# Fitting an antibody Fv to an acidic face of a PqqD family chaperone

The site on this HPr-rel-A system PqqD family peptide chaperone posed a mixed chemical problem. Its helices placed greasy side chains among many carboxylates and a few lysines, so a binder had to cover hydrophobic surface without stranding charges. None of these binders was made or assayed; all structures and binding effects were computed.

Target: MQSLKKRSDLLVEEIEDEVVIYDPRTHRVHHLNPMASIIWELFDVSVSPQEIVKEIVEALKTDSSTVEKDVQETLKHLQERGLLE

Starting Fv: VH: EVQLVESGGGLVQPGGSLRLSCAASGFIIGGGWVHWVRQAPGKGLEWIGEISIILRIINVHEKFKDRFTISVDKAKNSAYLQMNSLRAEDTAVYYCTRSALGPGKPGNFDVWGQGTLVTVSS VL: DIQLTQSPSSLSASVGDRVTITCRASESVSFYDTDFLQWYQQKPGKAPKLLIYAADKLQSGVPSRFSGSGSGTDFTLTISSLQPEDFATYYCQQYNIGSTFGQGTKLEIK

Predicted starting complex, target first:
Amino acid sequence: MQSLKKRSDLLVEEIEDEVVIYDPRTHRVHHLNPMASIIWELFDVSVSPQEIVKEIVEALKTDSSTVEKDVQETLKHLQERGLLE
Amino acid sequence: EVQLVESGGGLVQPGGSLRLSCAASGFIIGGGWVHWVRQAPGKGLEWIGEISIILRIINVHEKFKDRFTISVDKAKNSAYLQMNSLRAEDTAVYYCTRSALGPGKPGNFDVWGQGTLVTVSS
Amino acid sequence: DIQLTQSPSSLSASVGDRVTITCRASESVSFYDTDFLQWYQQKPGKAPKLLIYAADKLQSGVPSRFSGSGSGTDFTLTISSLQPEDFATYYCQQYNIGSTFGQGTKLEIK
């Protein structure tokens, strides 16, 4: 199990239930879709991908394999853009 | 100290409206679930509904869905229950309560307010 | 709605007794590896107090004489050695499909 952590130097806004992130190091803007926005915000209250998956599955009473796929894709996306440390 | 405090209860005539407030202190109200539960005099507990800002979920029980609305104001660290078209059977003590996010935590109401009495009578 | 039926509706017991209260759900309150079944204590004029969550987990600050057991549709709250301060009404609650409460069990101390 590996801990994931948001970078603290990002500027984060919420627009219409979606997260928008400005990265001051690269001067890029990242717009997260609704599911990615939920996952991003769960990093504030969860410390592992497995906890995030279980939280969403339990809250939405939905298929765990679909949620796991979405979490893994979102984590990959966030890591590739350097938004996690 | 973690605390919830309800306000806004009182006497209201049938057909009237009332907005209950639930102020949180010692924690961020938008970081978990807020629930509303009521208890008519001498009766058991009845769940009304819930809201999670992070999960973007608002659920109100079908019995109340057309008359009651739940919301949160993050800036005021408060939740609200808007009640419309009130009836005598809505007379009850109204509680707000919370549950944390996390595995096994949804639905475990670990902090309750003291309750606010709503009396619907002519 | 999932209906929760508690038994008994009321009981009287003496200090030191072992007391059990049951809660039966009309359908499963389990989702994956979690039973979404809680137990609360409510004293007159007070808000409910969480005792047990997820069927068998003791809430912080609750005396160890309280315990929960069961799974699926059948659950039990046990007080291993009744104390005078345990006079109260006890409720079970589910959160698998919305939330519902049992009708309550009033515990009177002889």
């Amino acid at each position: 199990m590996q801990s994931l952590k948001k970078r603290s130097d990002l500027l984060v806004e919420e627009i219409e239930d979606e997260v928008v992130i400005y990265d001051p190091r690269t001067h890029r803007v990242h717009h997260l879709n609704p599911m990615a926005s939920i996952i991003w915000e769960l990093f504030d209250v969860s410390v592992s991908p497995q906890e995030i998956v279980k939280e969403i599955v339990e809250a939405l009473k939905t298929d765990s394999s679909t949620v796991e796929k979405d979490v893994q894709e979102t984590l990959k996306h966030l890591q590739e853009r350097g938004l996690l440390e | 100290e973690v605390q919830l405090v309800e306000s806004g209860g009182g006497l209201v005539q049938p057909g009237g409206s009332l907005r209950l407030s639930c102020a949180a202190s010692g924690f961020i109200i938008g970081g978990g679930w807020v629930h509303w539960v009521r208890q008519a005099p001498g009766k058991g507990l009845e769940w009304i509904g819930e809201i999670s800002i992070i999960l973007r979920i608002i659920n109100v029980h079908e019995k109340f869905k057309d008359r009651f609305t739940i919301s949160v104001d993050k800036a005021k660290n408060s939740a609200y229950l808007q009640m419309n078209s009130l009836r005598a059977e809505d007379t009850a003590v109204y509680y707000c309560t919370r549950s944390a996010l996390g595995p096994g935590k949804p639905g475990n109401f670990d902090v309750w307010g003291q309750g606010t009495l709503v009396t619907v009578s002519s | 709605d999932i209906q929760l039926t508690q038994s008994p509706s009321s009981l009287s017991a003496s200090v030191g007794d072992r007391v059990t209260i049951t809660c039966r759900a009309s359908e499963s309150v389990s989702f994956y590896d979690t039973d979404f079944l809680q137990w609360y204590q409510q004293k007159p004029g007070k808000a409910p107090k969480l005792l047990i969550y997820a069927a068998d987990k003791l809430q912080s600050g609750v005396p160890s004489r309280f315990s929960g057991s069961g799974s699926g549709t059948d659950f039990t709250l046990t007080i291993s050695s009744l104390q005078p301060e345990d006079f109260a009404t006890y409720y079970c609650q589910q959160y698998n499909i919305g939330s519902t409460f049992g009708q309550g069990t009033k515990l009177e101390i002889k």

HC and LC denote the binder's heavy and light chains, each numbered sequentially rather than by an antibody scheme. The starting Fv, which contacted the target through CDR-H2, CDR-H3 and CDR-L1, was the first working design.

## 1. HC G104D, LC F31L and LC F36Y

Together, these replacements likely disfavored complex formation severely. The backbone of HC G104, in CDR-H3, had hydrogen-bonded to target E58, against which both CDR-L1 phenylalanines also rested. The mutant had no reliable pose. An aspartate beside that glutamate may have been repelled, though the three effects could not be separated.

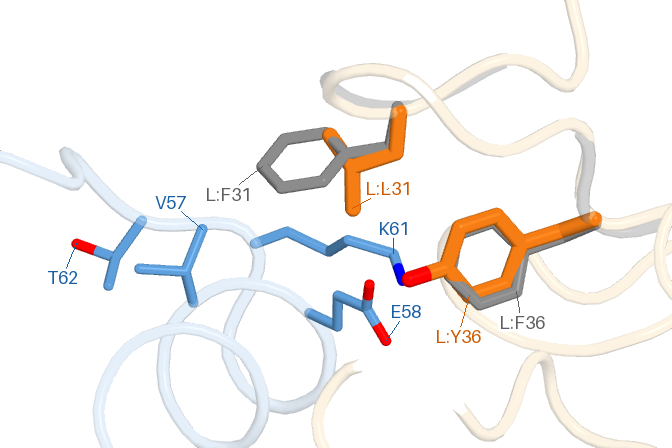
LC F31L and F36Y overlaid on the earlier pose near target V57, E58, K61 and T62, with old side chains gray, new ones orange and target residues blue. Here and below, any dashes link polar atoms that lie close in one sampled model; the text goes by what most predictions agree on, which may be fewer bonds.

## 2. LC F31L

With LC F31L alone, predicted binding held roughly steady. The phenylalanine had covered target V57, E58 and K61; leucine reached only K61, while HC I57 gained contact with target A59. The ring seemed dispensable, pointing to the other replacements, or the combination, in mutant 1. The working design was unchanged.

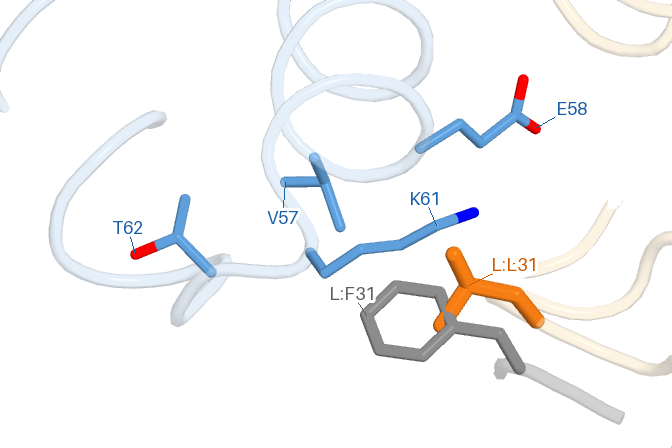
LC F31L beside target V57, E58, K61 and T62.

## 3. HC I54T and HC R56L

Modelled binding after these CDR-H2 replacements was far weaker. HC I54 had lain against target E41 and L42. HC R56 had formed salt bridges with target E14 and E41 and a hydrogen bond to the D17 backbone. No dependable pose remained. Leucine could supply none of those polar bonds and threonine offered less hydrophobic surface, so either loss could have mattered.

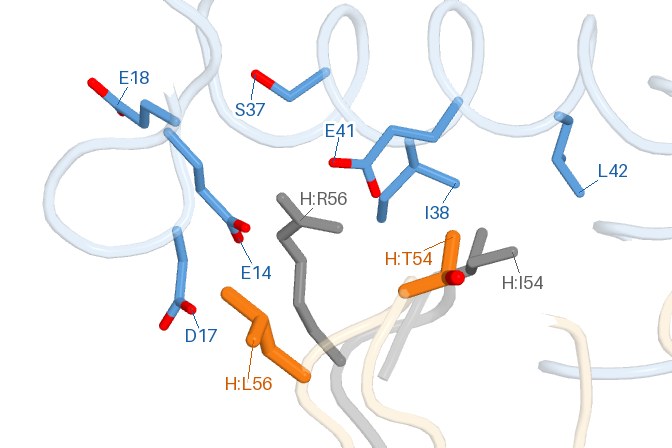
HC I54T and R56L overlaid on the earlier pose near target E14, D17, I38, E41 and L42.

## 4. HC I57V

In the HC I57V mutant, the computed hold on the target was essentially unchanged. This CDR-H2 isoleucine had only grazed target A59 and L60. Valine still brushed L60, and HC L101 lost contact with target E55. The missing methyl group apparently contributed little, and the starting Fv was retained.

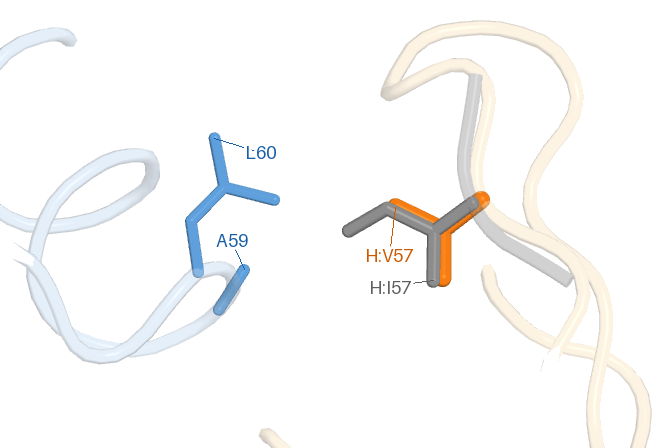
HC I57V beside target A59 and L60.

## 5. HC L55I and HC I57K

The binder bearing this pair was predicted to stick less well than the working design. HC L55, also in CDR-H2, had lightly touched target I38, L42, E55 and A59. The mutant could not be placed with confidence. Altered branching at HC 55, or a charge near target A59 and L60, may have suited this largely nonpolar patch poorly.

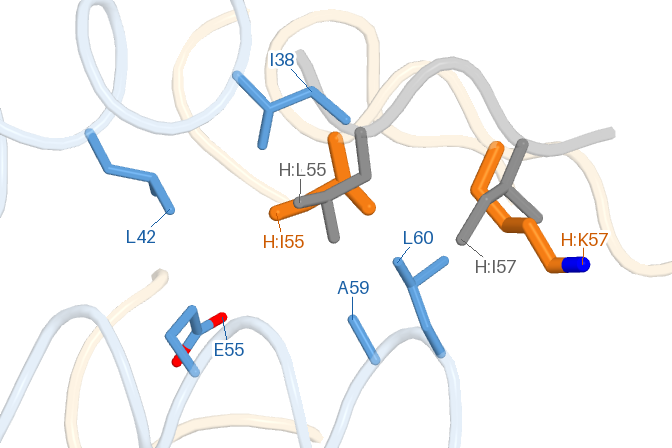
HC L55I and I57K near target I38, L42, E55, A59 and L60.

## 6. HC L55Y

HC L55Y probably left the binder holding the target more tightly, by prediction. Where leucine had made glancing contacts, tyrosine packed against target I38, E55, I56, A59 and L60 and hydrogen-bonded to E55. The ring appeared to fill the hydrophobic patch while satisfying the acid at its edge. HC R56 lost contact with target I38, but LC F36 and Y95 engaged target K61. This mutant became the working design.

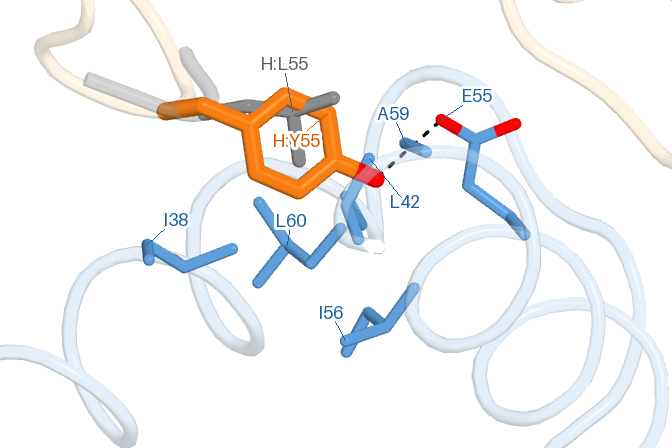
HC L55Y among target I38, L42, E55, I56, A59 and L60.

## 7. HC Y55N and LC Y32K

These replacements likely disfavored complex formation strongly, and no credible pose emerged. Asparagine was presumably too small and polar to cover the patch under HC Y55. In CDR-L1, LC Y32 had rested on target K54, V57 and S64, so lysine there may also have met a like charge.

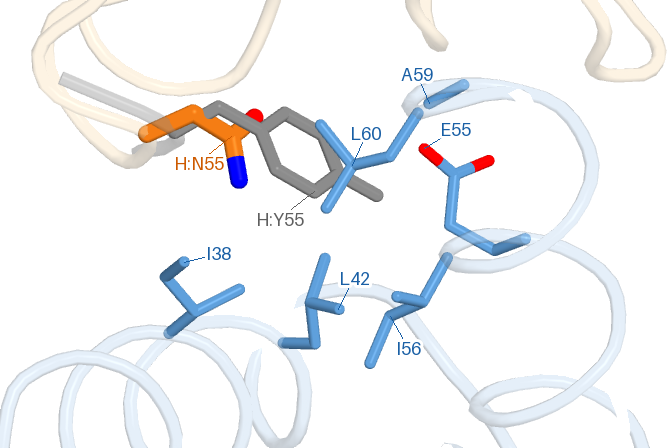
HC Y55N overlaid on the earlier pose near target I38, L42, E55, I56, A59 and L60.

## 8. HC L101T, LC Y32W and LC F36Y

Predicted binding deteriorated with this set. In CDR-H3, threonine at HC 101 kept leucine's contact with target E55 but lost V45. LC W32 kept target V57 and S64 but not K54, while LC Y36 left K61 and only skimmed E58. Hydrogen bonds from LC T34 and Y95 also disappeared. A new salt bridge between HC K74 and target E14 evidently did not offset the thinner interface.

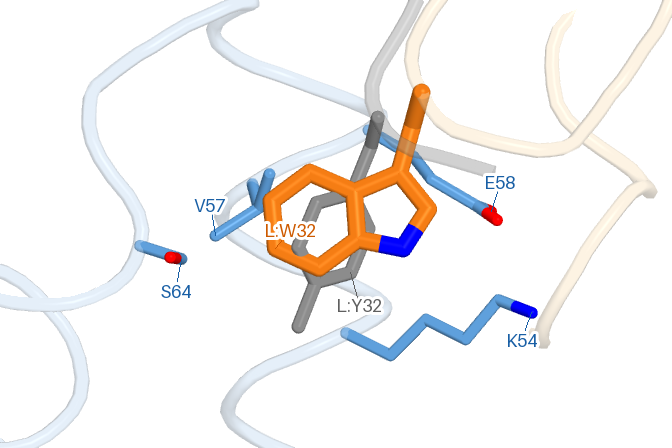
LC Y32W beside target K54, V57, E58 and S64.

## 9. HC G102R, LC Y32F and LC N96T

Computed binding after these replacements was much weaker, with no trustworthy pose. The HC G102 backbone had hydrogen-bonded to target E55, a close approach that arginine might have obstructed. The mutant also lost the LC Y32 hydroxyl and changed LC N96, a CDR-L3 residue just touching target K61, so the cause remained uncertain.

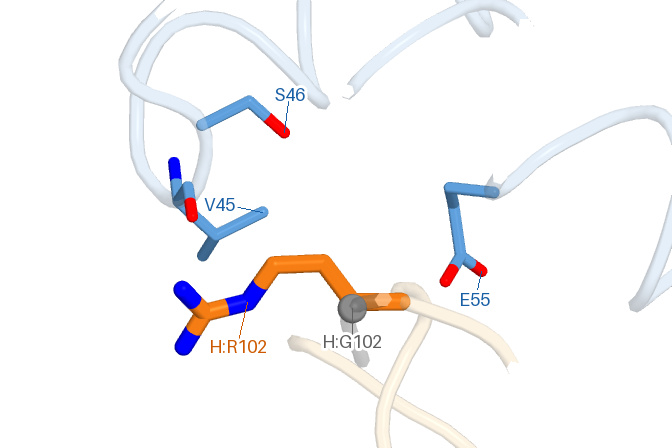
HC G102R overlaid on the earlier pose near target V45, S46 and E55.

## 10. HC R56K and LC T34Y

In this mutant, the predicted hold on the target was far weaker, and the pose was unresolved. Lysine preserved the charge of HC R56 but perhaps could not span target E14, D17 and E41 as the guanidinium group had. Alternatively, tyrosine may have crowded target E58, to which LC T34 in CDR-L1 had hydrogen-bonded.

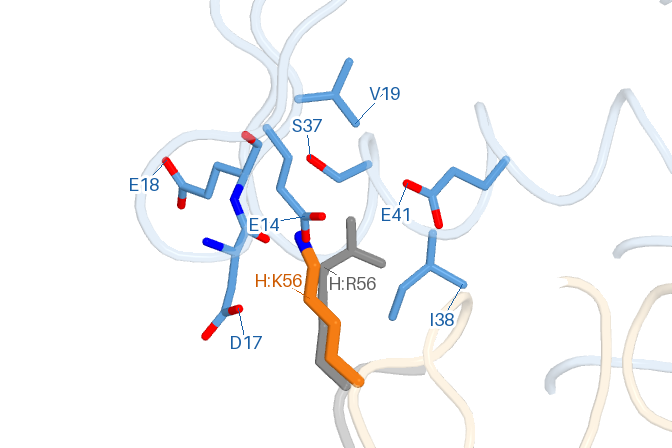
HC R56K overlaid on the earlier pose near target E14, D17, E18, I38 and E41.

## 11. HC Y55E, HC L101Y and LC F36W

The binder bearing these replacements was expected to stick far worse than the working design. It gave no reliable pose. Glutamate at HC 55 would have brought a carboxylate onto hydrophobic surface beside target E55, a plausible penalty. The effects of enlarging HC L101, on target V45 and E55, and LC F36, on E58 and K61, could not be read separately.

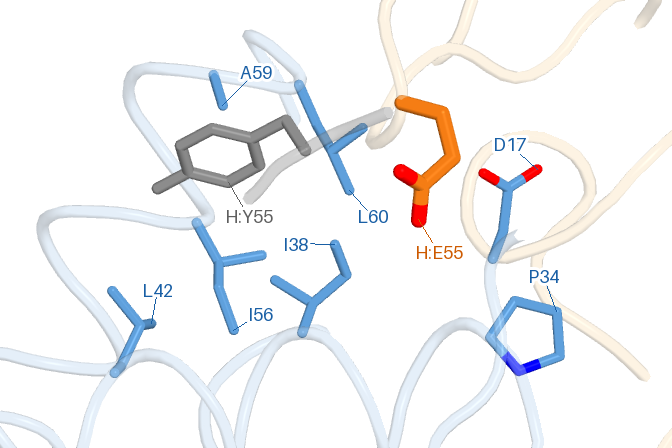
HC Y55E near target D17, P34, I38, L42, I56, A59 and L60.

## 12. HC G32A and LC Y32D

This pair left the modelled binder holding the target more tightly. HC 32, in CDR-H1, made no persistent target contact as glycine or alanine. LC D32 kept only V57 of the tyrosine's target partners, and LC D33 lost its salt bridge with target K54. The contacts did not explain the gain. Both replacements entered the working design.

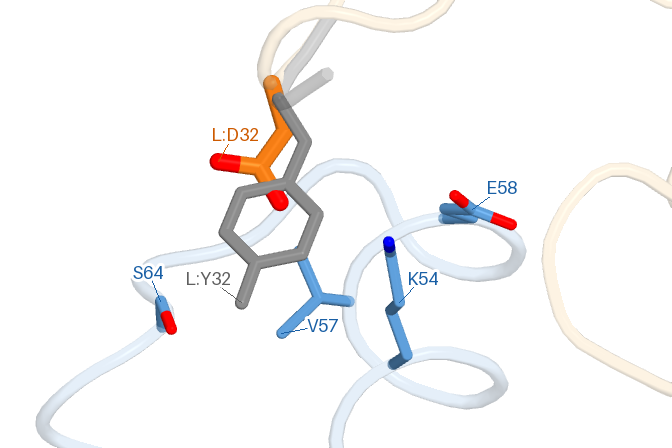
LC Y32D beside target K54, V57, E58 and S64.

## 13. HC Y55R and LC D32F

These replacements likely disfavored complex formation heavily, leaving no convincing pose. Arginine might have paired with target E55, but was probably a poor substitute for a ring against I38, I56, A59 and L60. Phenylalanine simultaneously removed the LC 32 carboxylate near target V57, so neither replacement could be singled out.

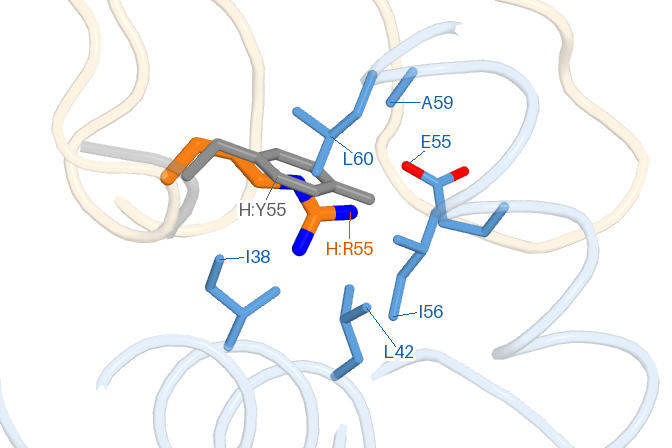
HC Y55R overlaid on the earlier pose near target I38, L42, E55, I56, A59 and L60.

## 14. HC G31R, HC I53L and HC L101Y

Predicted binding improved greatly over the working design. HC G31, in CDR-H1, had made no lasting contact; arginine packed against target D44 and V45 and formed a salt bridge with D44. HC Y101 added target L42 to leucine's V45 and E55. HC L53, in CDR-H2, merely grazed target E41, where isoleucine had no steady contact. LC D32 left target V57 and lay near the like charge of E58.

Charge pairing and wider hydrophobic coverage plausibly drove the gain, though neither was isolated. HC L101Y now looked a less likely cause of the loss in mutant 11. All three replacements were carried forward.

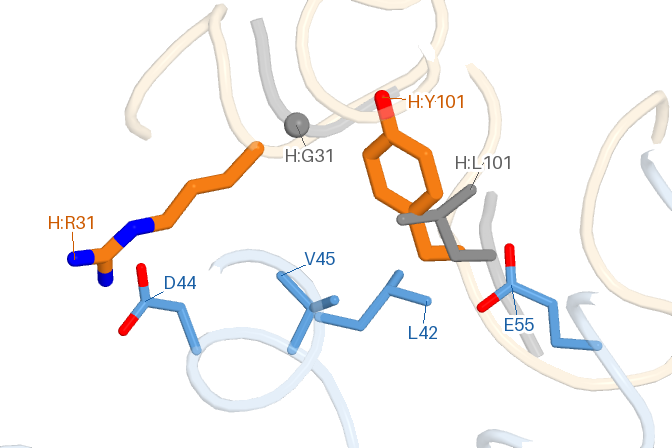
HC L101Y and G31R beside target L42, D44, V45 and E55.

## 15. HC R31K, LC D32Y and LC N96K

Modelled binding after these replacements was far weaker. HC K31 kept the salt bridge with target D44 but lost arginine's packing. LC D32 had held target K54 through a salt bridge and a backbone hydrogen bond; tyrosine contacted V57 and S64 instead. LC K96 lost asparagine's backbone hydrogen bond to target K61. The pose shifted, parting HC I54 from target L42 and breaking the bridge between HC R56 and target E41. The damage thus seemed spread across the interface.

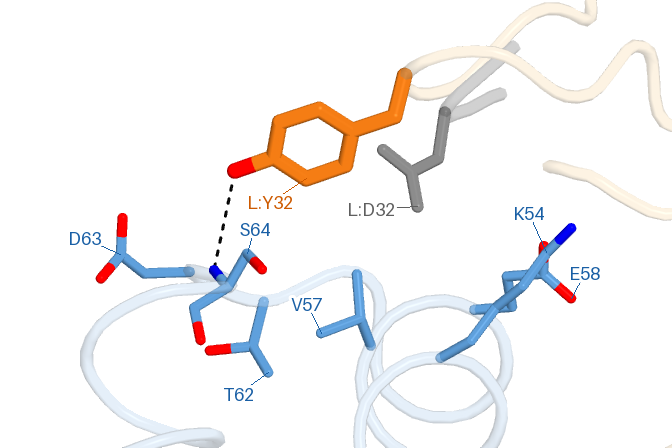
LC D32Y beside target K54, V57, E58 and S64.

## The final design

Mutant 14 was the best overall, with a confidently modelled interface and far stronger predicted binding than the starting Fv. It carried HC G31R, G32A, I53L, L55Y and L101Y, plus LC Y32D.

Final Fv: VH: EVQLVESGGGLVQPGGSLRLSCAASGFIIGRAWVHWVRQAPGKGLEWIGEISLIYRIINVHEKFKDRFTISVDKAKNSAYLQMNSLRAEDTAVYYCTRSAYGPGKPGNFDVWGQGTLVTVSS VL: DIQLTQSPSSLSASVGDRVTITCRASESVSFDDTDFLQWYQQKPGKAPKLLIYAADKLQSGVPSRFSGSGSGTDFTLTISSLQPEDFATYYCQQYNIGSTFGQGTKLEIK

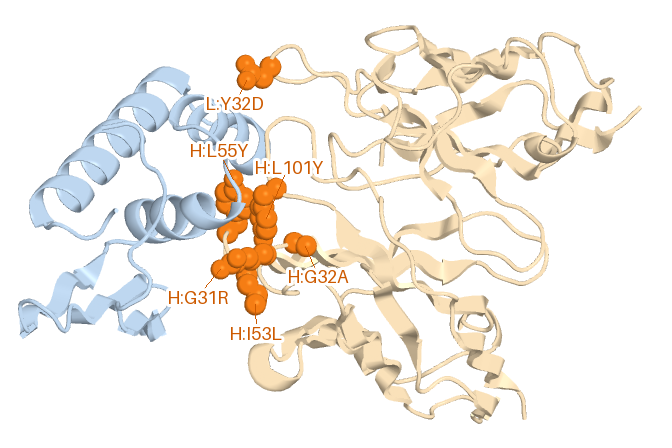
The whole final complex, with the target pale blue, the binder pale orange and side chains that differ from the start as orange spheres.

## What this target wanted from a binder

The predictions favored hydrophobic coverage bordered by complementary charges. The clearest preference was tyrosine at HC 55, covering target I38, I56, A59 and L60 and hydrogen-bonding to E55. HC I54 and Y101 supplied further bulk over target L42, with Y101 also reaching V45.

Around that core, the best model used arginine at HC 56 for target E14, D17 and E41, arginine at HC 31 for D44, and aspartate at LC 32 for K54. Glycines at HC 102 and 104 offered backbone hydrogen bonds to target E55 and E58. LC F36 rested on target E58, and LC N96 bonded to K61. LC 31 and HC 57 tolerated slightly smaller hydrophobic residues.

The predictions argued against small polar or charged residues at HC 55, replacing either arginine even with lysine, and adding charged side chains at those CDR-H3 glycines. Each warning came from combined replacements and therefore remained tentative.